# Fitting a nanobody to a charged helix and its neighboring loop

How can a binder cover oily side chains that lie among positive charges? This site on the bacterial UPF0102 protein ENV98_00765 poses that problem: a helix mixes hydrophobic residues with arginines and lysines, beside a polar loop with exposed backbone. All structures and changes in binding here are predicted by computer, with none measured experimentally.

Target: MDPRNLGRLGERVAEKFLKKKGYQILSRNFKRKWGELDLVGKKKGKIIFFEVKTSLEKEGFSPENKINRKKKSQLCKISRLYLSENKFPTETPSQIDIIAITISPNHRIRIRHYQNALEDNYY

Starting nanobody: QVQLQESGGGLVQAGGSLRLSCKASGITLSNSNTTWYRQAPGKERELVALILASGIAATVDSVKGRFTISRDNVQNTVYLEMNNLKPEDTAVYYCNAVDVITDRSYWGQGTQVTVSS

This is the structural model for those sequences.
Amino acid sequence: MDPRNLGRLGERVAEKFLKKKGYQILSRNFKRKWGELDLVGKKKGKIIFFEVKTSLEKEGFSPENKINRKKKSQLCKISRLYLSENKFPTETPSQIDIIAITISPNHRIRIRHYQNALEDNYY
Amino acid sequence: QVQLQESGGGLVQAGGSLRLSCKASGITLSNSNTTWYRQAPGKERELVALILASGIAATVDSVKGRFTISRDNVQNTVYLEMNNLKPEDTAVYYCNAVDVITDRSYWGQGTQVTVSS
């Protein structure tokens, strides 16, 4: 399967999953030359930036361990840009979440939601 | 004993429509994640559409706007409505269901779709 087709399928699945969980979806595919946000949602006054990772996986794979330092920095920067461009107050509560969608070798589909997944230096 | 039976394939002219059915026995599709795959001769099997137990349904970009997946819980059947068919849609179409409780995966035997130009 074309990796781009799988990724776009995963984003559509993630959006519907989040709507069922009570998130309001504010934006899809907010892009600049240097970064992008897959989905932006809102719940209980907090803005959530979702990174959607979709993969064909062997059993035991942990997609959250694949966010490198460069990608984390890009997500933080583009998230701040989104808030500024859409005129959200400076102290708007926000966080970055990962939605991991995996298709196992036996074709099991699993959706995992890692809340506040890019928070630094916590106990 | 679990069985998935695909039906509704056949020969159709380009631009035409078909509805594929995946009827299940021995497994409840409303408790399953159901996926349609297709395989053209000499090519790898590819995912086309999925419908989760929750009712979340999606298609790949290459068939977006042309194919729709749905489930009838009373008939225990998943459908793939295929419109505006193109020769490149020619393939054997397979239904896969994974029971969300047992994680067991089941396949149908496939139904041939042939789209003539």

Numbering is sequential along each chain, rather than following an antibody scheme. Mutated residues belong to the binder, and their partners to the target. Each trial modifies the incumbent, the best design so far, and is compared with it.

## Trial 1: Asn33 to Phe, Thr59 to Trp

Q: Asn33 in CDR1 hydrogen-bonds to the Ile109 backbone, and the backbone of Thr59 in CDR2 bonds to Arg12. What happens with aromatics at both?

A: Computed binding goes down sharply, and the starting design stays. No reliable arrangement emerges. Phenylalanine cannot make a side-chain hydrogen bond, and either ring may crowd the interface.

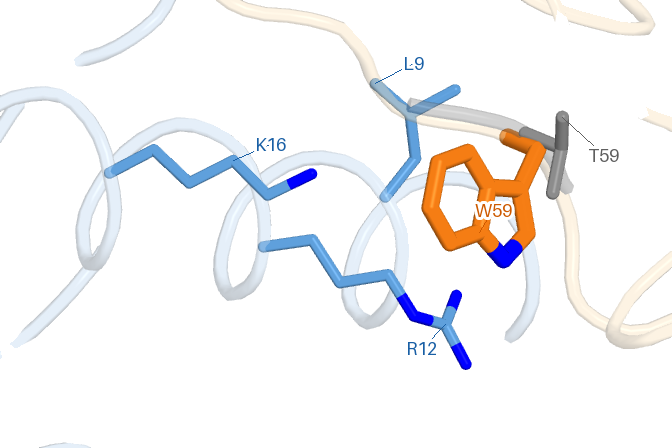
Thr59 to Trp near Leu9, Arg12 and Lys16, with the old side chain gray, the new one orange and target residues blue. Dashes in these pictures mark polar contacts in a single prediction; the description keeps to bonds found in a majority of the models.

## Trial 2: Leu50 to Phe, Ala57 to Glu, Ala58 to Ile

Q: In CDR2, Leu50 rests against Leu9 and Ile109, the Ala57 backbone bonds to Lys16, and Ala58 grazes Leu9, Arg12 and Val13. How do larger residues fare?

A: The modelled interaction gets much weaker, so none is kept. Phe50 adds Val13, Ile58 presses against the helix, and Glu57 retains the backbone bond. However, binder residues 47, 54 and 56 lose contacts, suggesting that bulk displaces its neighbors.

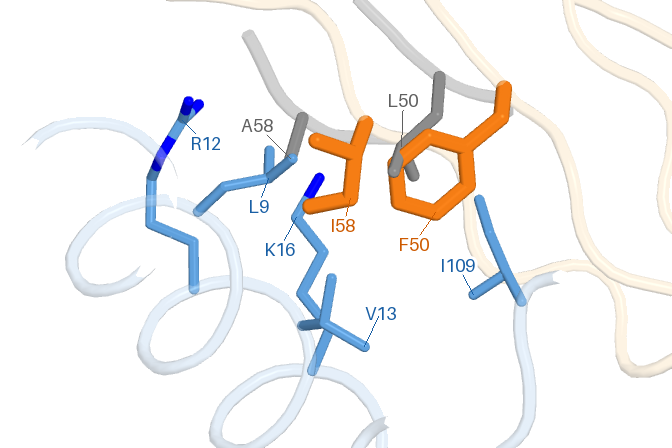
Leu50 to Phe and Ala58 to Ile, with target Leu9, Arg12, Val13, Lys16 and Ile109.

## Trial 3: Leu52 to Tyr, Ile56 to Asp, Ala58 to Val

Q: Leu52 touches Ile109, Ile56 nestles among Val13, Lys16, Phe17 and Lys20, and Ala58 skims the helix. Does an acid near those lysines suit, alongside two enlargements?

A: The combination is computed to be highly unfavorable and is dropped. Its placement is uncertain. Asp56 may pay heavily for burying a charge against the target's valine and phenylalanine.

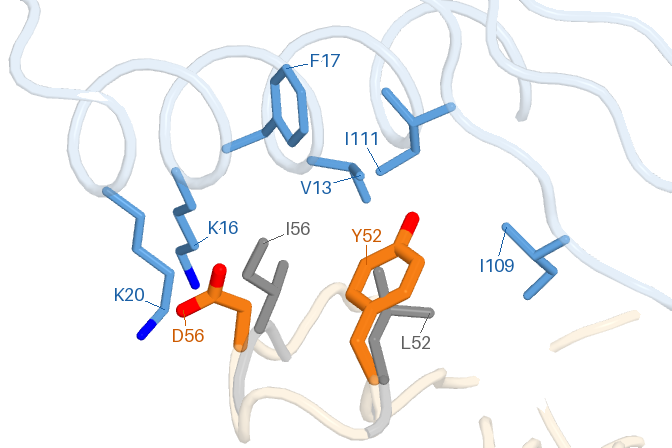
Ile56 to Asp and Leu52 to Tyr, overlaid on the earlier pose near target Val13, Phe17 and Ile109.

## Trial 4: Thr35 to Val, Ile56 to Met, Ala58 to Ile

Q: Thr35 in CDR1 brushes Ile109, Ile56 covers Val13 and Phe17, and Ala58 lightly meets the helix. What if all three replacements are hydrophobic?

A: The incumbent holds as computed binding goes far down, leaving no trustworthy pose. Shape probably matters as well as oiliness.

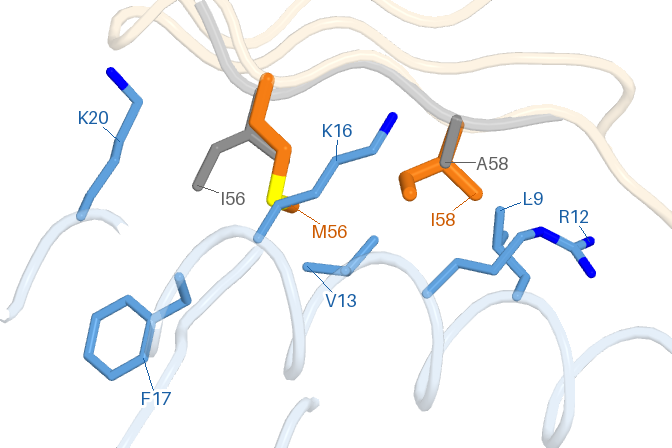
Ile56 to Met and Ala58 to Ile, overlaid on the earlier pose along the target helix from Leu9 to Lys20.

## Trial 5: Asn33 to Phe, Asp103 to Ser

Q: Asn33 bonds to the Ile109 backbone, while Asp103 in CDR3 forms a salt bridge with Arg108 and a backbone bond to Asn106. What do a ring and a hydroxyl do here?

A: They are discarded, with a far weaker modelled interaction and no dependable pose. Losing the hydrogen bond at 33, the salt bridge or both could be responsible.

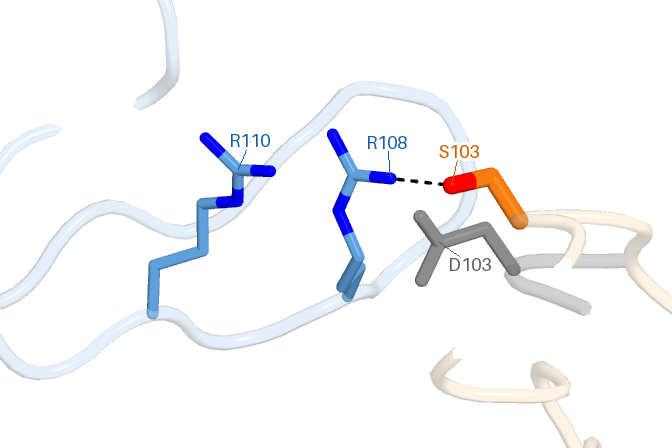
Asp103 to Ser beside target Arg108 and Arg110.

## Trial 6: Leu50 to Trp, Ser54 to Gly, Ala58 to Pro

Q: Leu50 contacts Leu9 and Ile109, the Ser54 backbone bonds to Lys20, and Ala58 just reaches the helix. How does changing both bulk and flexibility play out?

A: Computed binding goes down steeply, and the variant is set aside without a clear pose. Tryptophan may not fit, while glycine and proline could reshape CDR2.

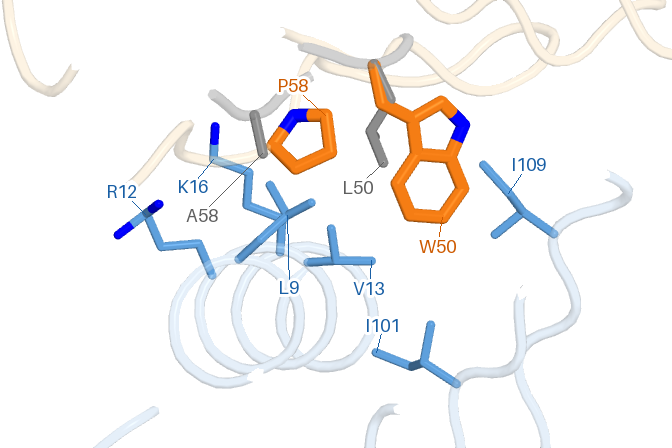
Leu50 to Trp and Ala58 to Pro, overlaid on the earlier pose near target Leu9, Val13 and Ile109.

## Trial 7: Thr59 to Tyr, Asp103 to Ser

Q: Thr59 bonds through its backbone to Arg12, and Asp103 pairs with Arg108. What follows when both take new hydroxyl-bearing side chains?

A: This pair is computed to be very unfavorable and is not retained. The docking is uncertain, but removing an acid from a basic surface is a plausible cost.

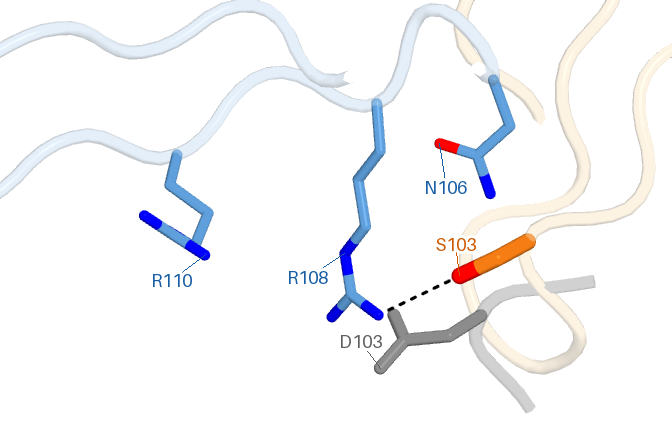
Asp103 to Ser with target Asn106, Arg108 and Arg110.

## Trial 8: Asn33 to Met, Ile56 to Asp

Q: Asn33 bonds to the Ile109 backbone, and Ile56 lies against Val13, Phe17 and the flanking lysines. What if each switches polarity?

A: The modelled interaction gets much weaker, and the incumbent remains. No credible pose results, perhaps because each replacement mismatches its partners' chemistry.

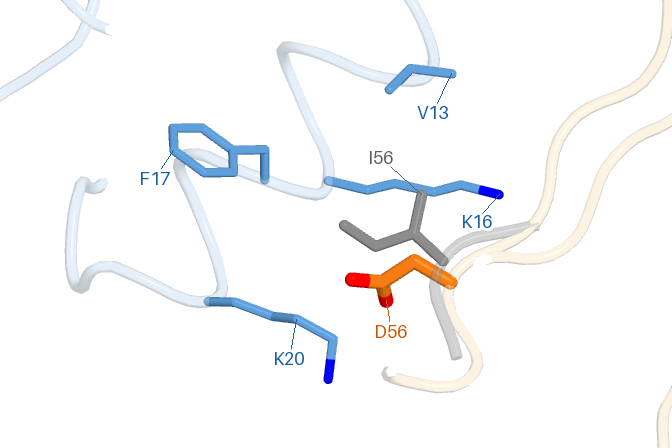
Ile56 to Asp, overlaid on the earlier pose among target Val13, Lys16, Phe17 and Lys20.

## Trial 9: Leu50 to Tyr, Asp103 to Arg

Q: Leu50 meets Leu9 and Ile109, and Asp103 pairs with Arg108. What comes of a ring and a charge reversal?

A: A large drop in computed binding rules them out, and the placement is unresolved. Arg103 would likely repel the target's arginines, and Tyr50 may be too bulky.

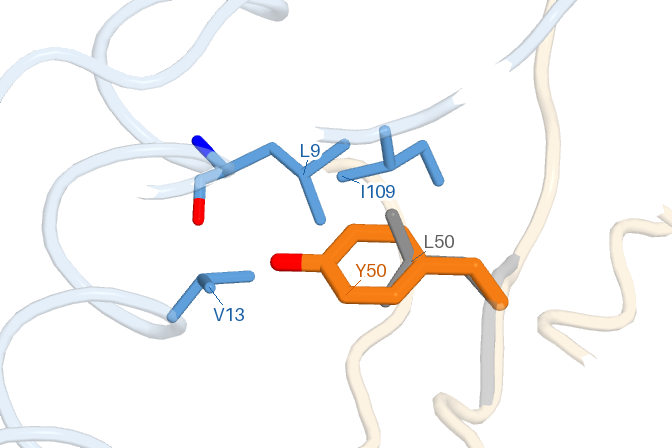
Leu50 to Tyr, overlaid on the earlier pose near target Leu9, Val13 and Ile109.

## Trial 10: Leu52 to Met, Val98 to Leu, Ser105 to Arg

Q: Leu52 touches Ile109. In CDR3, Val98 leans on Arg108 and Ser105 bonds to the Asn106 backbone. How are longer side chains received?

A: They are computed to be strongly unfavorable and are left behind. With no reliable pose, crowding or added positive charge is only a guess.

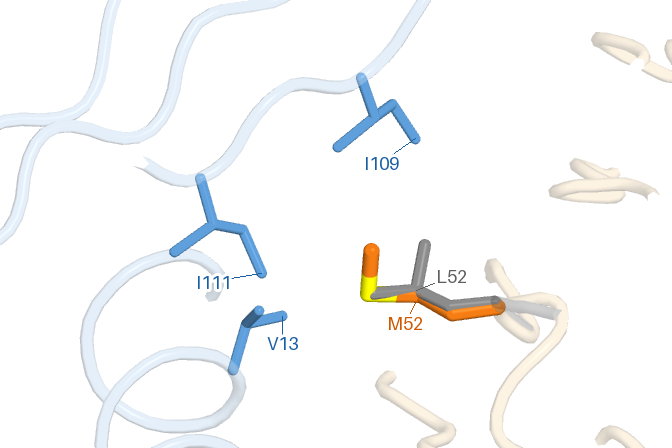
Leu52 to Met, overlaid on the earlier pose near target Val13, Ile109 and Ile111.

## Trial 11: Ser54 to Asp, Val98 to Asn, Ile101 to Arg

Q: The Ser54 backbone bonds to Lys20, Val98 touches Arg108, and Ile101 in CDR3 has no lasting partner. What does greater polarity bring?

A: Computed binding goes up, and all three enter the new incumbent. Asp54 keeps the backbone bond, Asn98 contacts His107 as well as Arg108, and Arg101 remains unengaged. Binder Asn33 now also packs against Ile109. An amide may suit the polar loop, though no mutation is isolated.

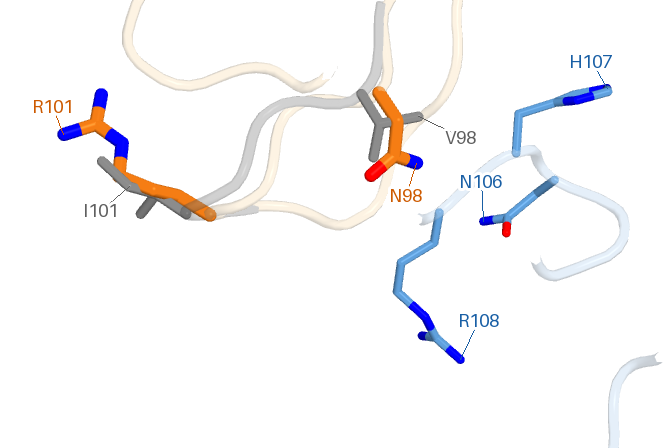
Val98 to Asn and Ile101 to Arg, with target Asn106, His107 and Arg108.

## Trial 12: Asn33 to Asp, Asp54 to Ser

Q: Asn33 rests on Ile109 and bonds to its backbone, and the Asp54 backbone bonds to Lys20. What if the negative charge moves from 54 to 33?

A: The modelled interaction gets stronger, making this the incumbent. Asp33 preserves both contacts, while Ser54 only grazes Lys20. Binder Tyr37 and Asn96 trade His107 for Pro105, and binder Leu47 reaches target Ile103. Aspartate may help by keeping asparagine's shape while complementing the basic surface.

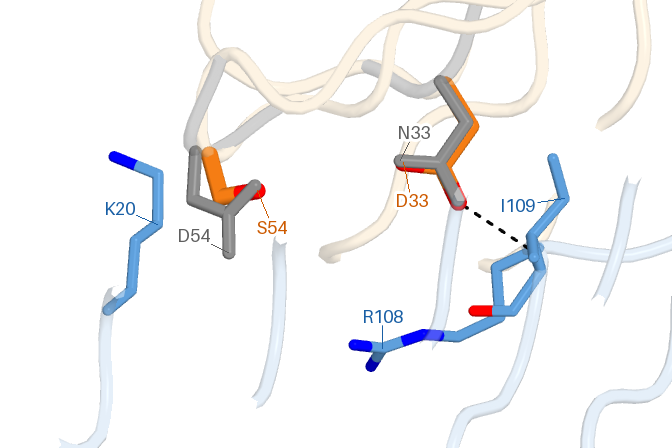
Asn33 to Asp and Asp54 to Ser, with target Lys20, Arg108 and Ile109.

## Trial 13: Asp33 to Gly, Ser54 to Asn, Ala58 to Gly

Q: Asp33 holds Ile109, Ser54 brushes Lys20, and Ala58 skims the helix. What do two glycines and an amide do?

A: Computed binding goes down greatly, so the incumbent stands. Gly33 has no stable contact, Asn54 still brushes Lys20, and Gly58 grazes only Leu9. Binder Tyr37 returns to His107. Releasing Ile109 probably contributes.

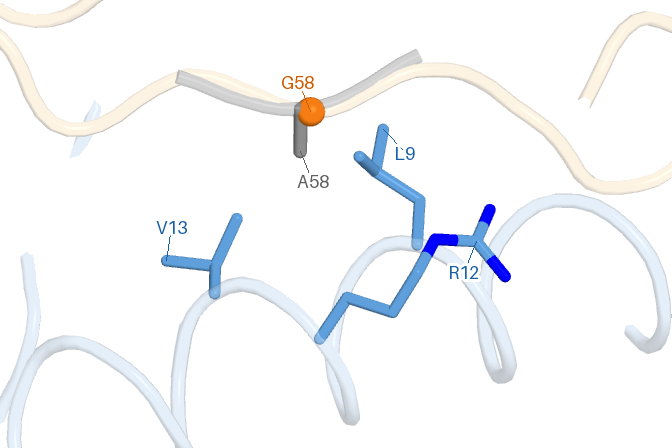
Ala58 to Gly beside target Leu9, Arg12 and Val13.

## Trial 14: Asp33 to Tyr, Asn98 to Ser, Asp103 to Asn

Q: Asp33 bonds to the Ile109 backbone and Asn98 to that of His107. Asp103 now bonds to His107 and the Arg108 backbone, and pairs with Arg110. How do neutral replacements compare?

A: They are computed to be far less favorable and are dropped. No convincing pose appears, plausibly because the polar network around the loop is disrupted.

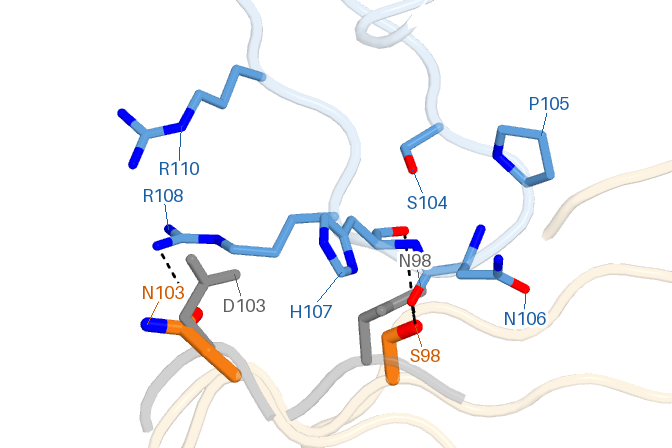
Asn98 to Ser and Asp103 to Asn along target residues Ser104 to Arg108 and Arg110.

## Trial 15: Thr59 to Asp, Asn96 to Leu, Val100 to Ser

Q: The Thr59 backbone bonds to Arg12. In CDR3, Asn96 bonds to the Pro105 backbone, and Val100 meets Arg108 through packing and a backbone bond. What does this set do?

A: The modelled interaction gets weaker, and none is kept. Asp59 retains its bond, Leu96 shifts to His107, and Ser100 disengages. The loss of CDR3's bonds at 96 and 100 may explain the decline.

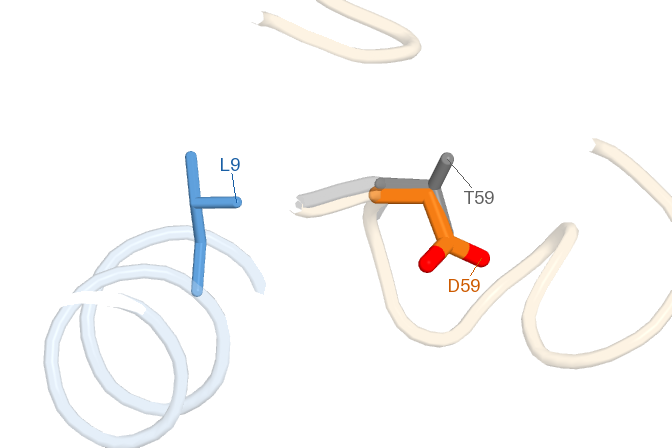
Thr59 to Asp near target Leu9.

## Trial 16: Asp33 to Glu, Ser54 to Phe, Ser105 to Gly

Q: Asp33 holds Ile109, Ser54 grazes Lys20, and Ser105 bonds to the Pro105 backbone and touches Asn106. What results from two enlargements and a truncation?

A: Computed binding goes sharply down, leaving the incumbent in place. Glu33 keeps Ile109 and adds Arg108, and Phe54 rests on Lys20. Gly105 loses its hydrogen bond, a possible cost that the added packing does not seem to offset.

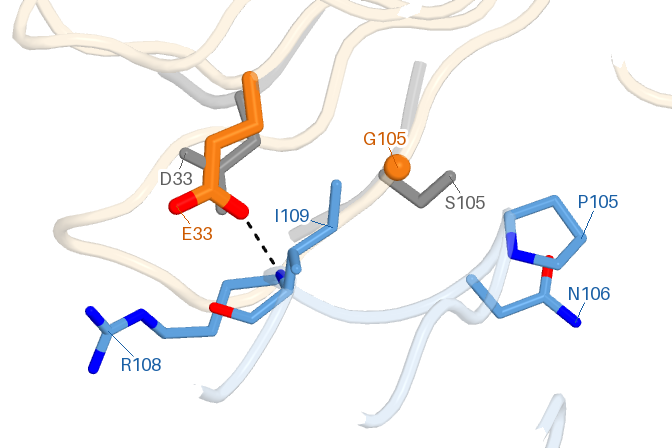
Asp33 to Glu and Ser105 to Gly, with target Pro105, Asn106, Arg108 and Ile109.

## Trial 17: Asp33 to Glu, Ser105 to Thr

Q: Asp33 and Ser105 bond to the backbones of Ile109 and Pro105, respectively. What does one extra carbon on each do?

A: The pair is computed to be highly unfavorable and is not adopted. The binder shifts: Glu33 forms salt bridges with Arg12 and Lys16, and Thr105 loses steady contact. Those bridges apparently cannot replace the hold on the loop.

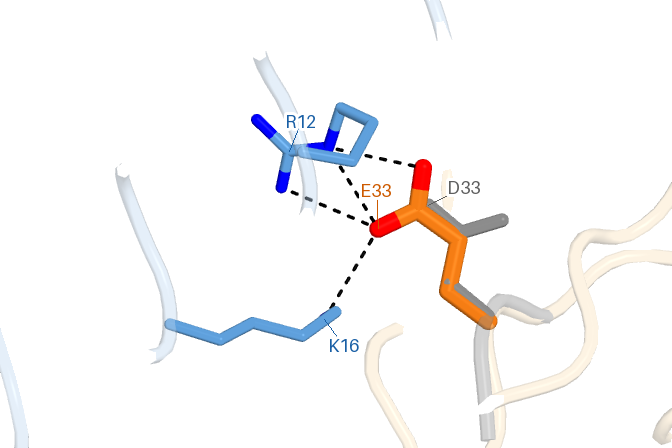
Asp33 to Glu near target Arg12 and Lys16, with the old binder overlaid on the new pose.

## The resulting design

The best design comes from trial 12 and carries Asn33 to Asp, Val98 to Asn and Ile101 to Arg. Its interface is confidently predicted, and its computed binding is far stronger than at the start.

Final nanobody: QVQLQESGGGLVQAGGSLRLSCKASGITLSNSDTTWYRQAPGKERELVALILASGIAATVDSVKGRFTISRDNVQNTVYLEMNNLKPEDTAVYYCNANDVRTDRSYWGQGTQVTVSS

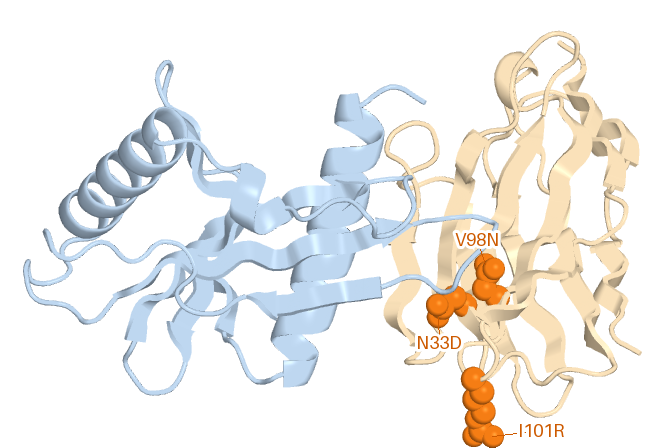
The final complex, with the target pale blue, the binder pale orange and side chains that differ from the start as orange spheres.

## What this target wants

The predictions favor aliphatic side chains over the hydrophobic patch: binder Ile56 on Val13 and Phe17, Leu50 and Leu52 on Ile109, and framework Leu47 on Met1, Leu9 and Ile103. Beside them, a small alanine suits position 58, and the backbones of 57 and 59 bond to target Lys16 and Arg12.

Along the loop, they favor short polar groups. Binder Asp33, Asn96, Asn98 and Ser105 bond to the target's backbone, while Val100 holds Arg108 and Tyr37 and Trp107 cover Pro105. Binder Asp61 pairs with Arg8 and Arg12, and Asp103 with Arg110.

Designs are predicted to fare worse with aromatics at 33, 50 or 59, a charge at 56, bulk at 58, no acid at 103, or a replacement for Ser105. Every trial combines mutations, so these individual preferences remain inferences.